Reshaping a minibinder against a bacterial dehydratase

The starting design is a 77-residue minibinder that lays a strand along a strand of its target and rests a long helix on the neighbouring surface. The target is a putative pterin-4-alpha-carbinolamine dehydratase from bacteria. No binder here has been made or tested, and all structures and binding effects are predictions.

Target sequence: MHQRLNSTEIDQGLKQLHNWTLDAHNASIHNEWEFDSFKSAMRFFLKIGELAEKLDHHPELLSNFRHIKIRLMTHDAYGLTCKDFELAIEIDQLIKQEFSAHLS

Starting binder: MPLRFRLAFDEEEWEEELRNLTIVMRPDGAPVLAFRPSGRVELLSGVTWRDLLEFLEEFFEEYERRLRARERRRRRR

A model of the two together, with the target as the first chain:
């Protein structure tokens, strides 16, 4: 059971991330990417699914062709928890390590 | 229940379907929304992330198989 983070904790978490946006209610963060091909976008989607299962924490994900948008929050905490930032950090690392050459 | 939506895999139509398909996946237990080229919105309840992951792995294998087959046909010309 993870507690909702306060504004200071959220600000500190965001400083460790790349291009994530906090919503107006401090309840979720989101990011999006355009891939150079459908194949790359689908590989990313599969990798996110694997990561979400590994961490037992799942995002809201929108997929359209080469476009992927991800929104993170912890529903039973009605906001952001450390699980959201753990997943966001892993997503940034995945992009950096495996997908940076495939972004448009 | 396992994921039950089907994509048309006619060689000439499947790329058009993919370009216009939007999938919104939510945390487990929430409905999945799929927006098809016809403008039809499909609400798929009971779909988990594991279900979708299994579908995507199978779909990607089929997609790669079709690309390889198209490549072989082109080279034989």
């Amino acid at each position: 059971m993870h507690q909702r983070l306060n504004s200071t904790e959220i600000d500190q978490g965001l400083k460790q991330l790349h291009n994530w946006t906090l919503d107006a209610h401090n309840a979720s963060i989101h990011n999006e990417w355009e891939f150079d091909s459908f194949k790359s976008a689908m590989r990313f989607f599969l990798k996110i699914g694997e990561l979400a299962e590994k961490l037992d924490h799942h995002p809201e994900l929108l997929s359209n062709f080469r476009h992927i948008k991800i929104r993170l929050m912890t529903h039973d905490a009605y906001g952001l928890t450390c699980k959201d930032f753990e997943l966001a950090i892993e997503i940034d690392q995945l992009i950096k390590q495996e997908f940076s050459a495939h972004l448009s | 229940m396992p994921l039950r939506f089907r994509l048309a895999f006619d060689e000439e139509e499947w790329e058009e379907e993919l370009r216009n398909l939007t999938i919104v996946m939510r945390p487990d237990g929430a409905p999945v929304l799929a927006f098809r080229p016809s403008g039809r919105v499909e609400l798929l309840s009971g779909v988990t992330w594991r279900d979708l992951l299994e579908f995507l792995e199978e779909f990607f294998e089929e997609y790669e198989r079709r690309l390889r087959a198209r490549e072989r046909r082109r080279r034989r010309r």

The binder's first strand forms backbone hydrogen bonds from L21, I23 and M25 to target N64, S63 and L61, respectively. Just before it, binder L18 and R19 in the second helix meet target F38 and F65. Just after it, binder P27 sits against target P59, E60 and H75. The binder's third helix, from W49 to E64, covers a largely hydrophobic stretch that includes target F38, F45, L46 and G49. Every swap below is in the binder, and each design is compared with the parent sequence, meaning the best one so far.

The first design is E54->D, in the third helix, where the glutamate has no lasting contact with the target. Predicted affinity increases, and this becomes the parent sequence. The shorter aspartate makes no lasting contact either, so the interface offers no explanation for the gain.

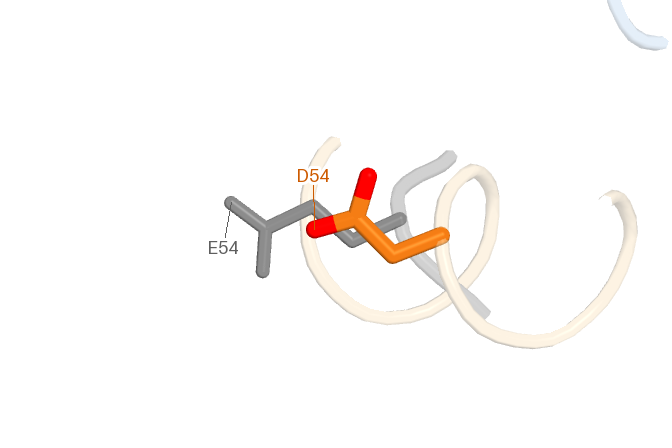
E54->D, with the old side chain in gray and the new one in orange; target residues, blue in these close-ups, are too distant to be drawn here. Only one of the repeated predictions is pictured each time, with dashes for its possible hydrogen bonds; some don't hold up in repeat predictions, and the text doesn't count them.

Next comes T22->S/M25->L/L53->F. In the parent sequence, T22 touches target L62 and hydrogen bonds to N64, M25 leans on target F45, and L53 covers target F45, L46 and G49. The result is a poorer predicted binder. Serine keeps the hydrogen bond but leaves L62, leucine retains methionine's contacts, and phenylalanine reaches only L46. Thinner hydrophobic coverage may be the cost, though no single swap can be blamed.

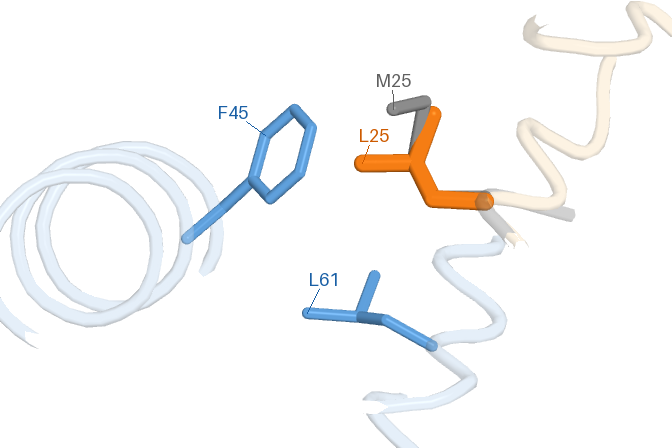
M25->L beside target F45 and L61.

R26->Q changes a loop arginine that only grazes target P59. The predicted effect is negative. Glutamine brushes target P59 and E60, and binder I23 picks up target F45, neither of which explains a decline. Removing a positive charge near the acidic E60 could matter, but that is a guess.

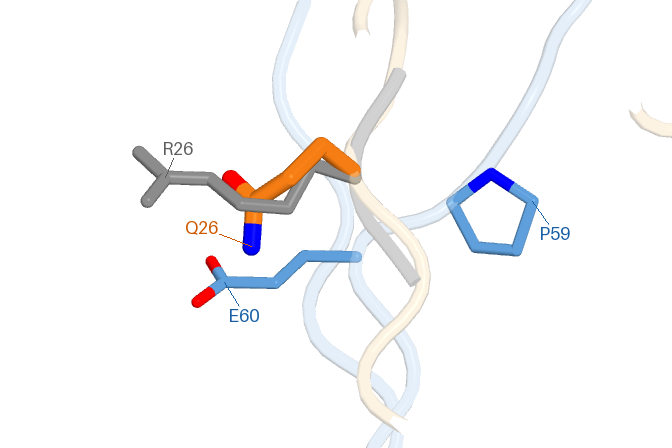
R26->Q near target P59 and E60.

M25->E puts an acid on the first strand, where methionine touches target F45 and pairs its backbone with target L61. Predicted affinity is far lower, and the binder has no reliable placement on the target. A carboxylate in this hydrophobic spot would probably have to shed water with no partner to compensate.

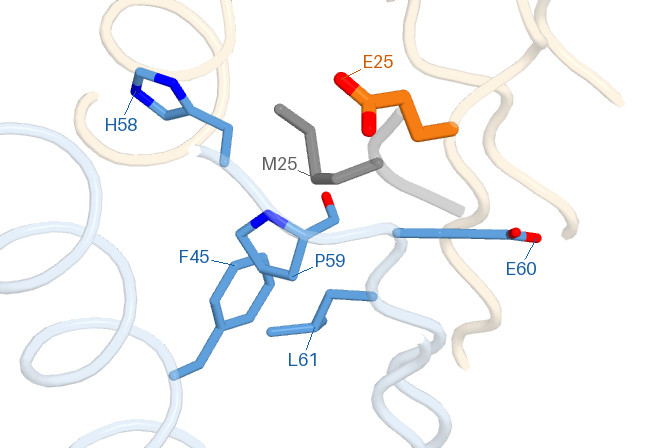
M25->E laid onto the parent's pose, with target F45, H58, P59, E60 and L61.

Y63->F removes the hydroxyl from a third-helix tyrosine that lies against target F38. The modelled interface deteriorates. The ring still meets F38, while binder I23 and F60 add contacts with target F45 and R43, respectively. The contacts leave this loss unexplained, although the hydroxyl may suit a partly exposed position.

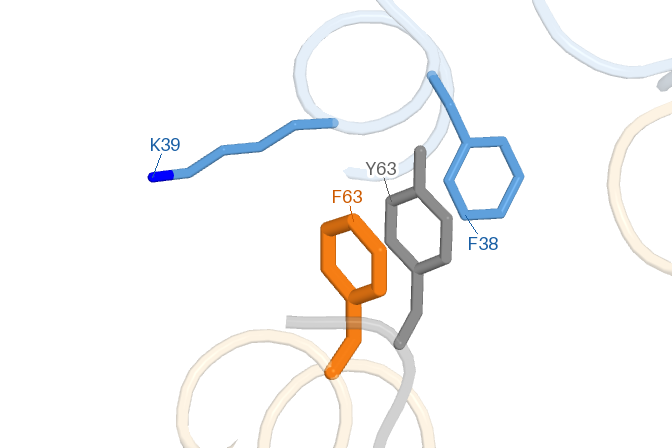
Y63->F next to target F38 and K39.

With M25->S, the methionine between target F45 and L61 gives way to a small polar residue. Predicted affinity decreases sharply, and the position of the binder becomes uncertain. Serine is uncharged, so charge cannot be the whole problem with glutamate. Both lack the long nonpolar side chain that this site appears to need.

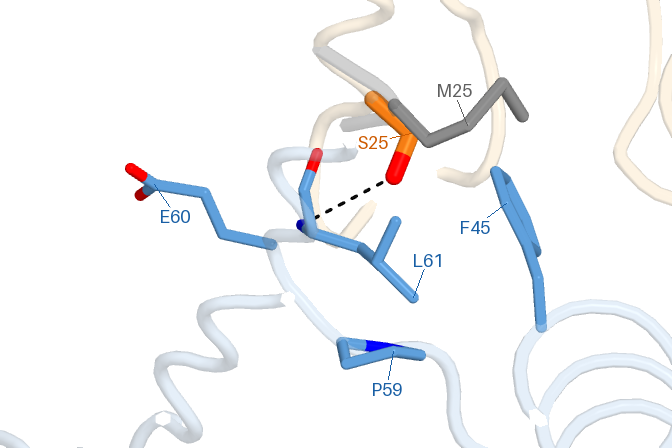
M25->S with target F45, P59, E60 and L61.

In the second helix, R19->V replaces an arginine that rests against target F65. This is a much poorer predicted binder, with no trustworthy arrangement of the complex. Valine may be too short to reach the ring, and its branching close to the backbone is generally unfavorable in a helix.

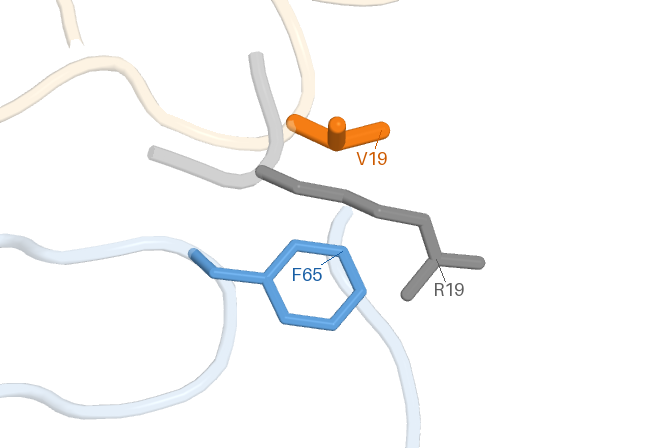
R19->V beside target F65.

L21->Q/L56->V/E64->I spans the strand and the third helix. L21 makes a backbone hydrogen bond to target N64, L56 touches target F45, and E64 just reaches target K39. The predicted effect is strongly negative, and no dependable binding mode emerges. Making a strand leucine polar, shortening a hydrophobic contact and removing an acid near a lysine could each contribute, but this design cannot separate them.

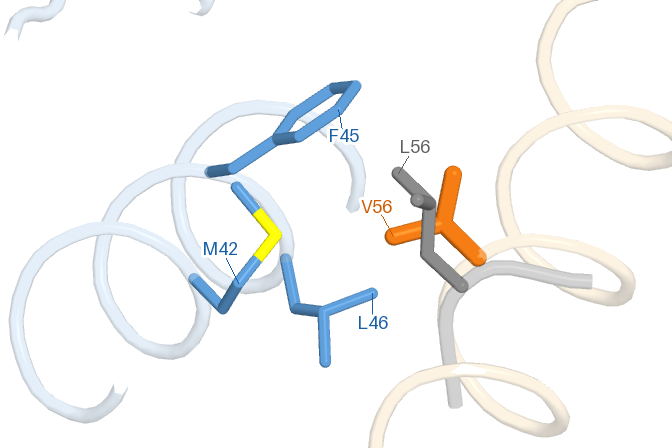
L56->V among target M42, F45 and L46.

I23->N alters the middle of the strand, where the isoleucine's backbone pairs with target S63. The modelled interface deteriorates badly, leaving the binder's position unresolved. Asparagine could in principle make the same backbone bond. However, it favors strands much less than isoleucine does and brings a polar group close to target F45, so it may undermine both the strand and its packing.

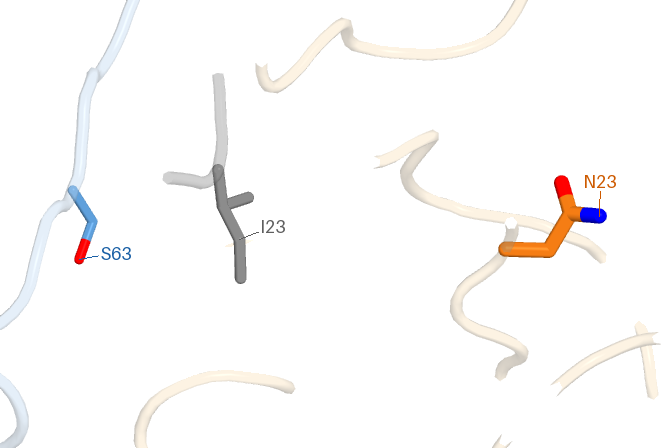
I23->N laid onto the parent's pose, opposite target S63.

L21->Q/M25->I/L53->M changes the leucine bonded to target N64, the methionine at target F45 and L61, and the leucine over target F45, L46 and G49. Predicted affinity is lower. The complex is too uncertain for its contacts to be read, so the loss cannot be traced to any one of the three swaps.

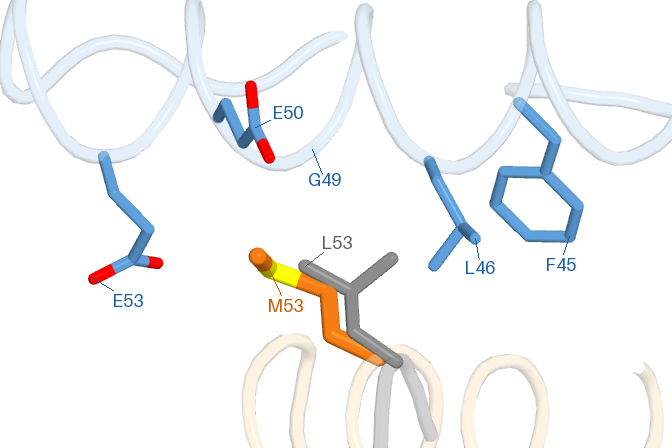
L53->M facing target F45, L46, G49, E50 and E53.

In I23->T/E57->S/Y63->M, the outgoing residues pair with target S63, touch target L46 and lie on target F38, respectively. Predicted affinity decreases steeply, and the binder finds no convincing seat. Threonine suits strands but is more polar than isoleucine, which would fit a need for a hydrophobic residue at binder position 23. The two helix swaps also remove bulk and could matter just as much.

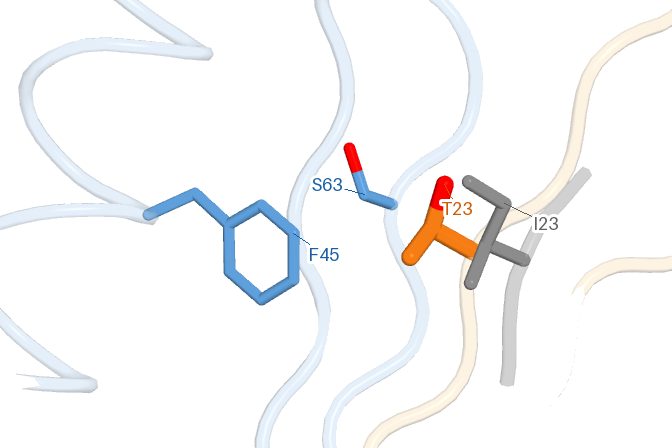
I23->T with target F45 and S63.

R50->G removes a third-helix side chain that makes only glancing contact with target E53. The design is a poorer predicted binder. The faint contact remains, binder E57 loses target L46, and binder F60 and Y63 gain target R43 and K39, respectively. Glycine may loosen the helix, and it also takes away a positive charge facing an acidic patch.

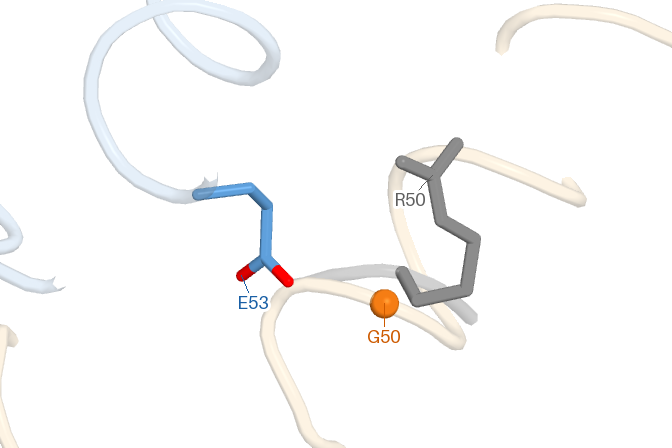
R50->G near target E53.

L21->R acts on the start of the strand, where leucine hydrogen bonds to target N64 through its backbone. Predicted affinity is much lower, and the docking is unreliable. Arginine has the same backbone, so that bond does not explain the result. Since both designs with glutamine here also lose ground, the leucine may help hold the binder's own fold together.

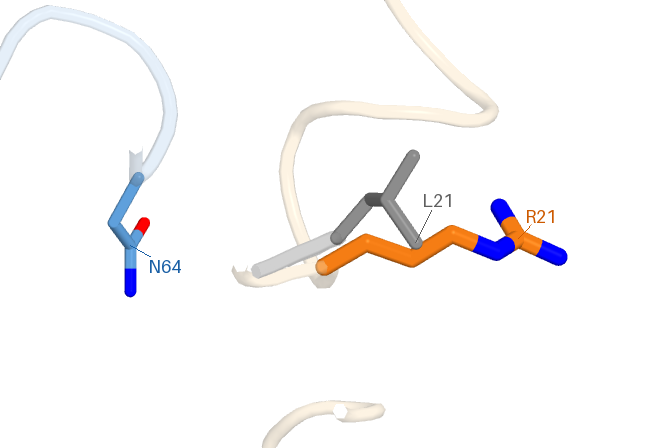
L21->R beside target N64.

P27->L/L53->V/E57->L combines a loop swap with two in the third helix. P27 nestles against target P59, E60 and H75, L53 covers target F45, L46 and G49, and E57 touches target L46. The modelled interface deteriorates severely, with no credible placement left. All three new residues are hydrophobic, so greasiness alone seems insufficient, but their separate effects are hidden.

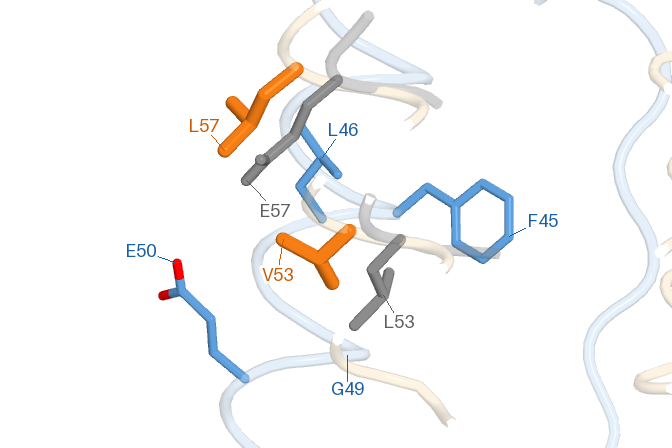
L53->V and E57->L facing target F45, L46, G49 and E50.

M25->I now appears alone, replacing the methionine that touches target F45 and pairs with target L61. The predicted effect is negative. Isoleucine keeps both interactions and also packs against L61, so lost contacts are not the cause. It fares better than glutamate or serine, which suggests that hydrophobicity matters most here and that methionine's flexible, unbranched shape adds something further.

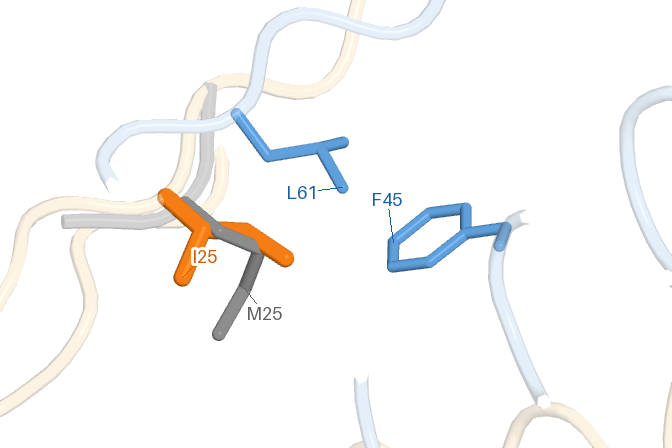
M25->I between target F45 and L61.

P27->L is also tried by itself, at the proline lodged against target P59, E60 and H75. Predicted affinity decreases greatly, and the binding mode is no longer well defined. Proline probably fixes the turn out of the strand and fits a space that leucine would crowd. This swap alone could account for the earlier decline with P27->L/L53->V/E57->L.

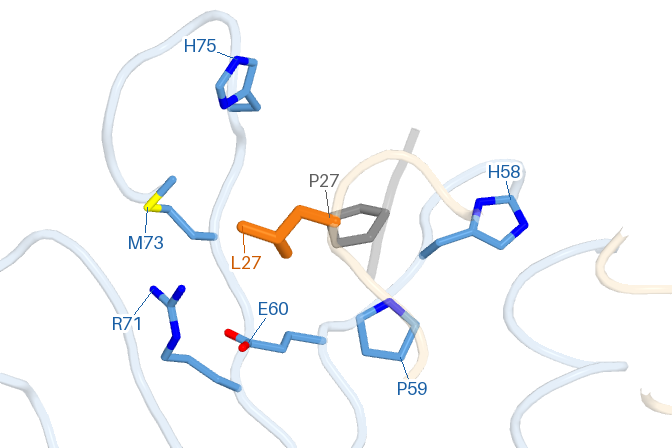
P27->L amid target H58, P59, E60, R71, M73 and H75.

W49->F shrinks the aromatic residue near the start of the third helix, where tryptophan touches target F45, G49, H58, P59 and L61. Predicted affinity is far higher, and this design becomes the parent sequence. Phenylalanine sits against target G49, A52, E53 and H58. Binder R50 gains a salt bridge to target E50 and binder M25 packs against target L61, while a hydrogen bond to target N64 is lost at binder T22 and gained at the backbone of binder R19. The smaller ring may let the helix settle more comfortably over target G49, which has no side chain to obstruct it.

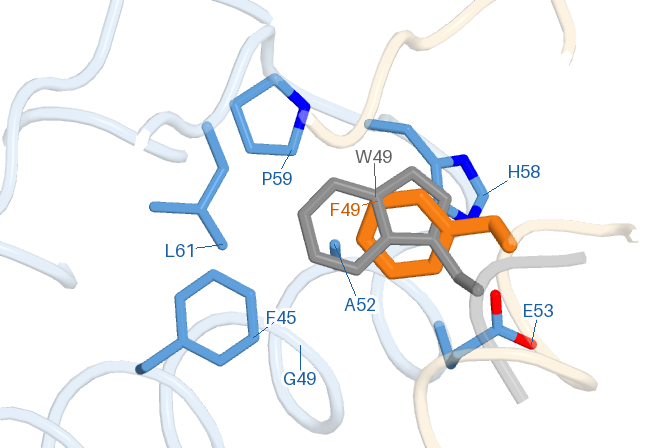
W49->F with target F45, G49, A52, E53, H58, P59 and L61.

On that background comes L18->F/R19->E/D28->Y. L18 touches target F38 and F65, R19 touches target F65 and bonds to N64, and D28 in the loop meets target H75. The modelled interface improves, and all three swaps are carried forward. F18 now contacts target F38 and M42, E19 lies along target F38 and F65, and Y28 stays with target H75. Along the strand, T22 regains its bond to target N64 and I23 meets target F45, while L21, T22 and M25 give up their bond to target N64 and packing with target L62 and L61, respectively. Binder D54 also comes near the like charge of target E50. Added aromatic surface may outweigh these costs, but the credit belongs to the set.

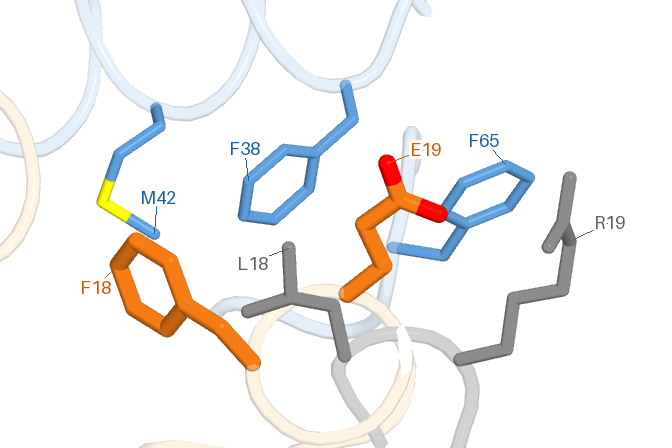
L18->F and R19->E by target F38, M42 and F65, with the old binder laid onto the new pose.

E19->K reverses the charge of the glutamate lying along target F38 and F65. Predicted affinity is essentially unchanged, so the parent sequence stays. Lysine keeps F65 and makes a backbone hydrogen bond to target N64, binder E15 takes over F38, and several strand contacts are traded. Since arginine, glutamate and lysine all reach F65, length and helix compatibility seem to matter more here than charge.

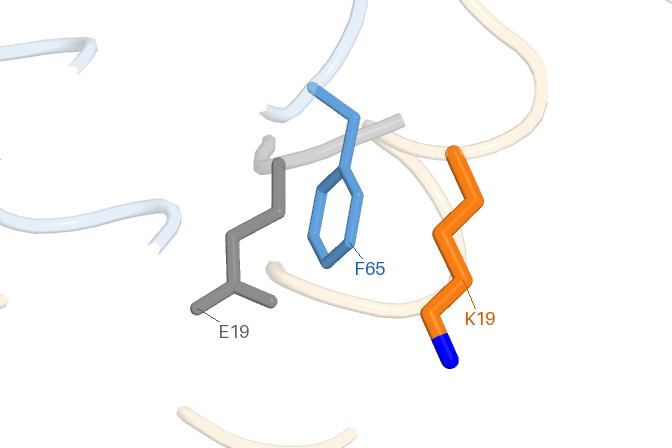
E19->K beside target F65, with the old binder laid onto the new pose.

The best design overall carries L18->F/R19->E/D28->Y/W49->F/E54->D. It is a far better predicted binder than the start, and its interface is modelled with confidence.

Final binder: MPLRFRLAFDEEEWEEEFENLTIVMRPYGAPVLAFRPSGRVELLSGVTFRDLLDFLEEFFEEYERRLRARERRRRRR

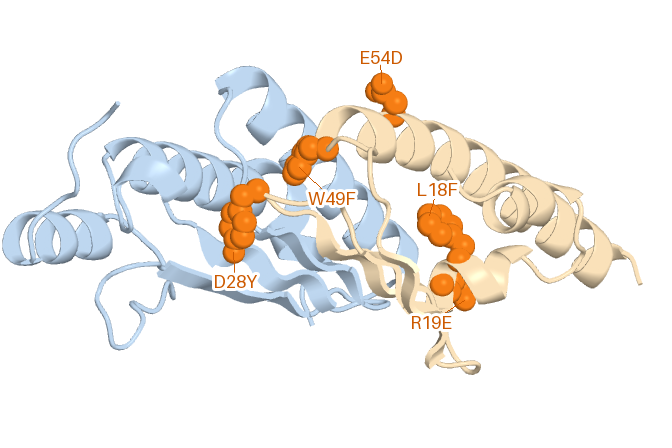
The final complex, with the target in pale blue, the binder in pale orange and the side chains that differ from the start as orange spheres.

For this target, the predictions favor a binder strand that pairs with target L61 and S63 and presents hydrophobic side chains to target F45. Isoleucine at binder position 23 and methionine at 25 serve best among the residues tried, with leucine kept at 21 and proline at 27 to meet target H58, P59 and E60. Polar or charged swaps at 21, 23 and 25, and leucine at 27, bring large predicted losses.

In the third helix, the predictions favor phenylalanine over tryptophan at binder position 49, facing target G49 and A52. They also favor keeping arginine at 50, which pairs with target E50, and tyrosine at 63, against target F38. Binder L53 and F60 cover the hydrophobic surface around target L46 and M42, and binder E64 forms a salt bridge with target R43, though none of these is tested alone. Aspartate at 54 is preferred for reasons the contacts do not reveal.

At the edges, the models favor a long side chain of either charge at binder position 19, next to target F65, and disfavor valine there. Aromatic residues at 18 and 28, facing target F38 and H75, are supported only as part of a combined change. Extra bulk or extra contacts do not by themselves raise predicted affinity, so the fit of each side chain appears to be the better guide.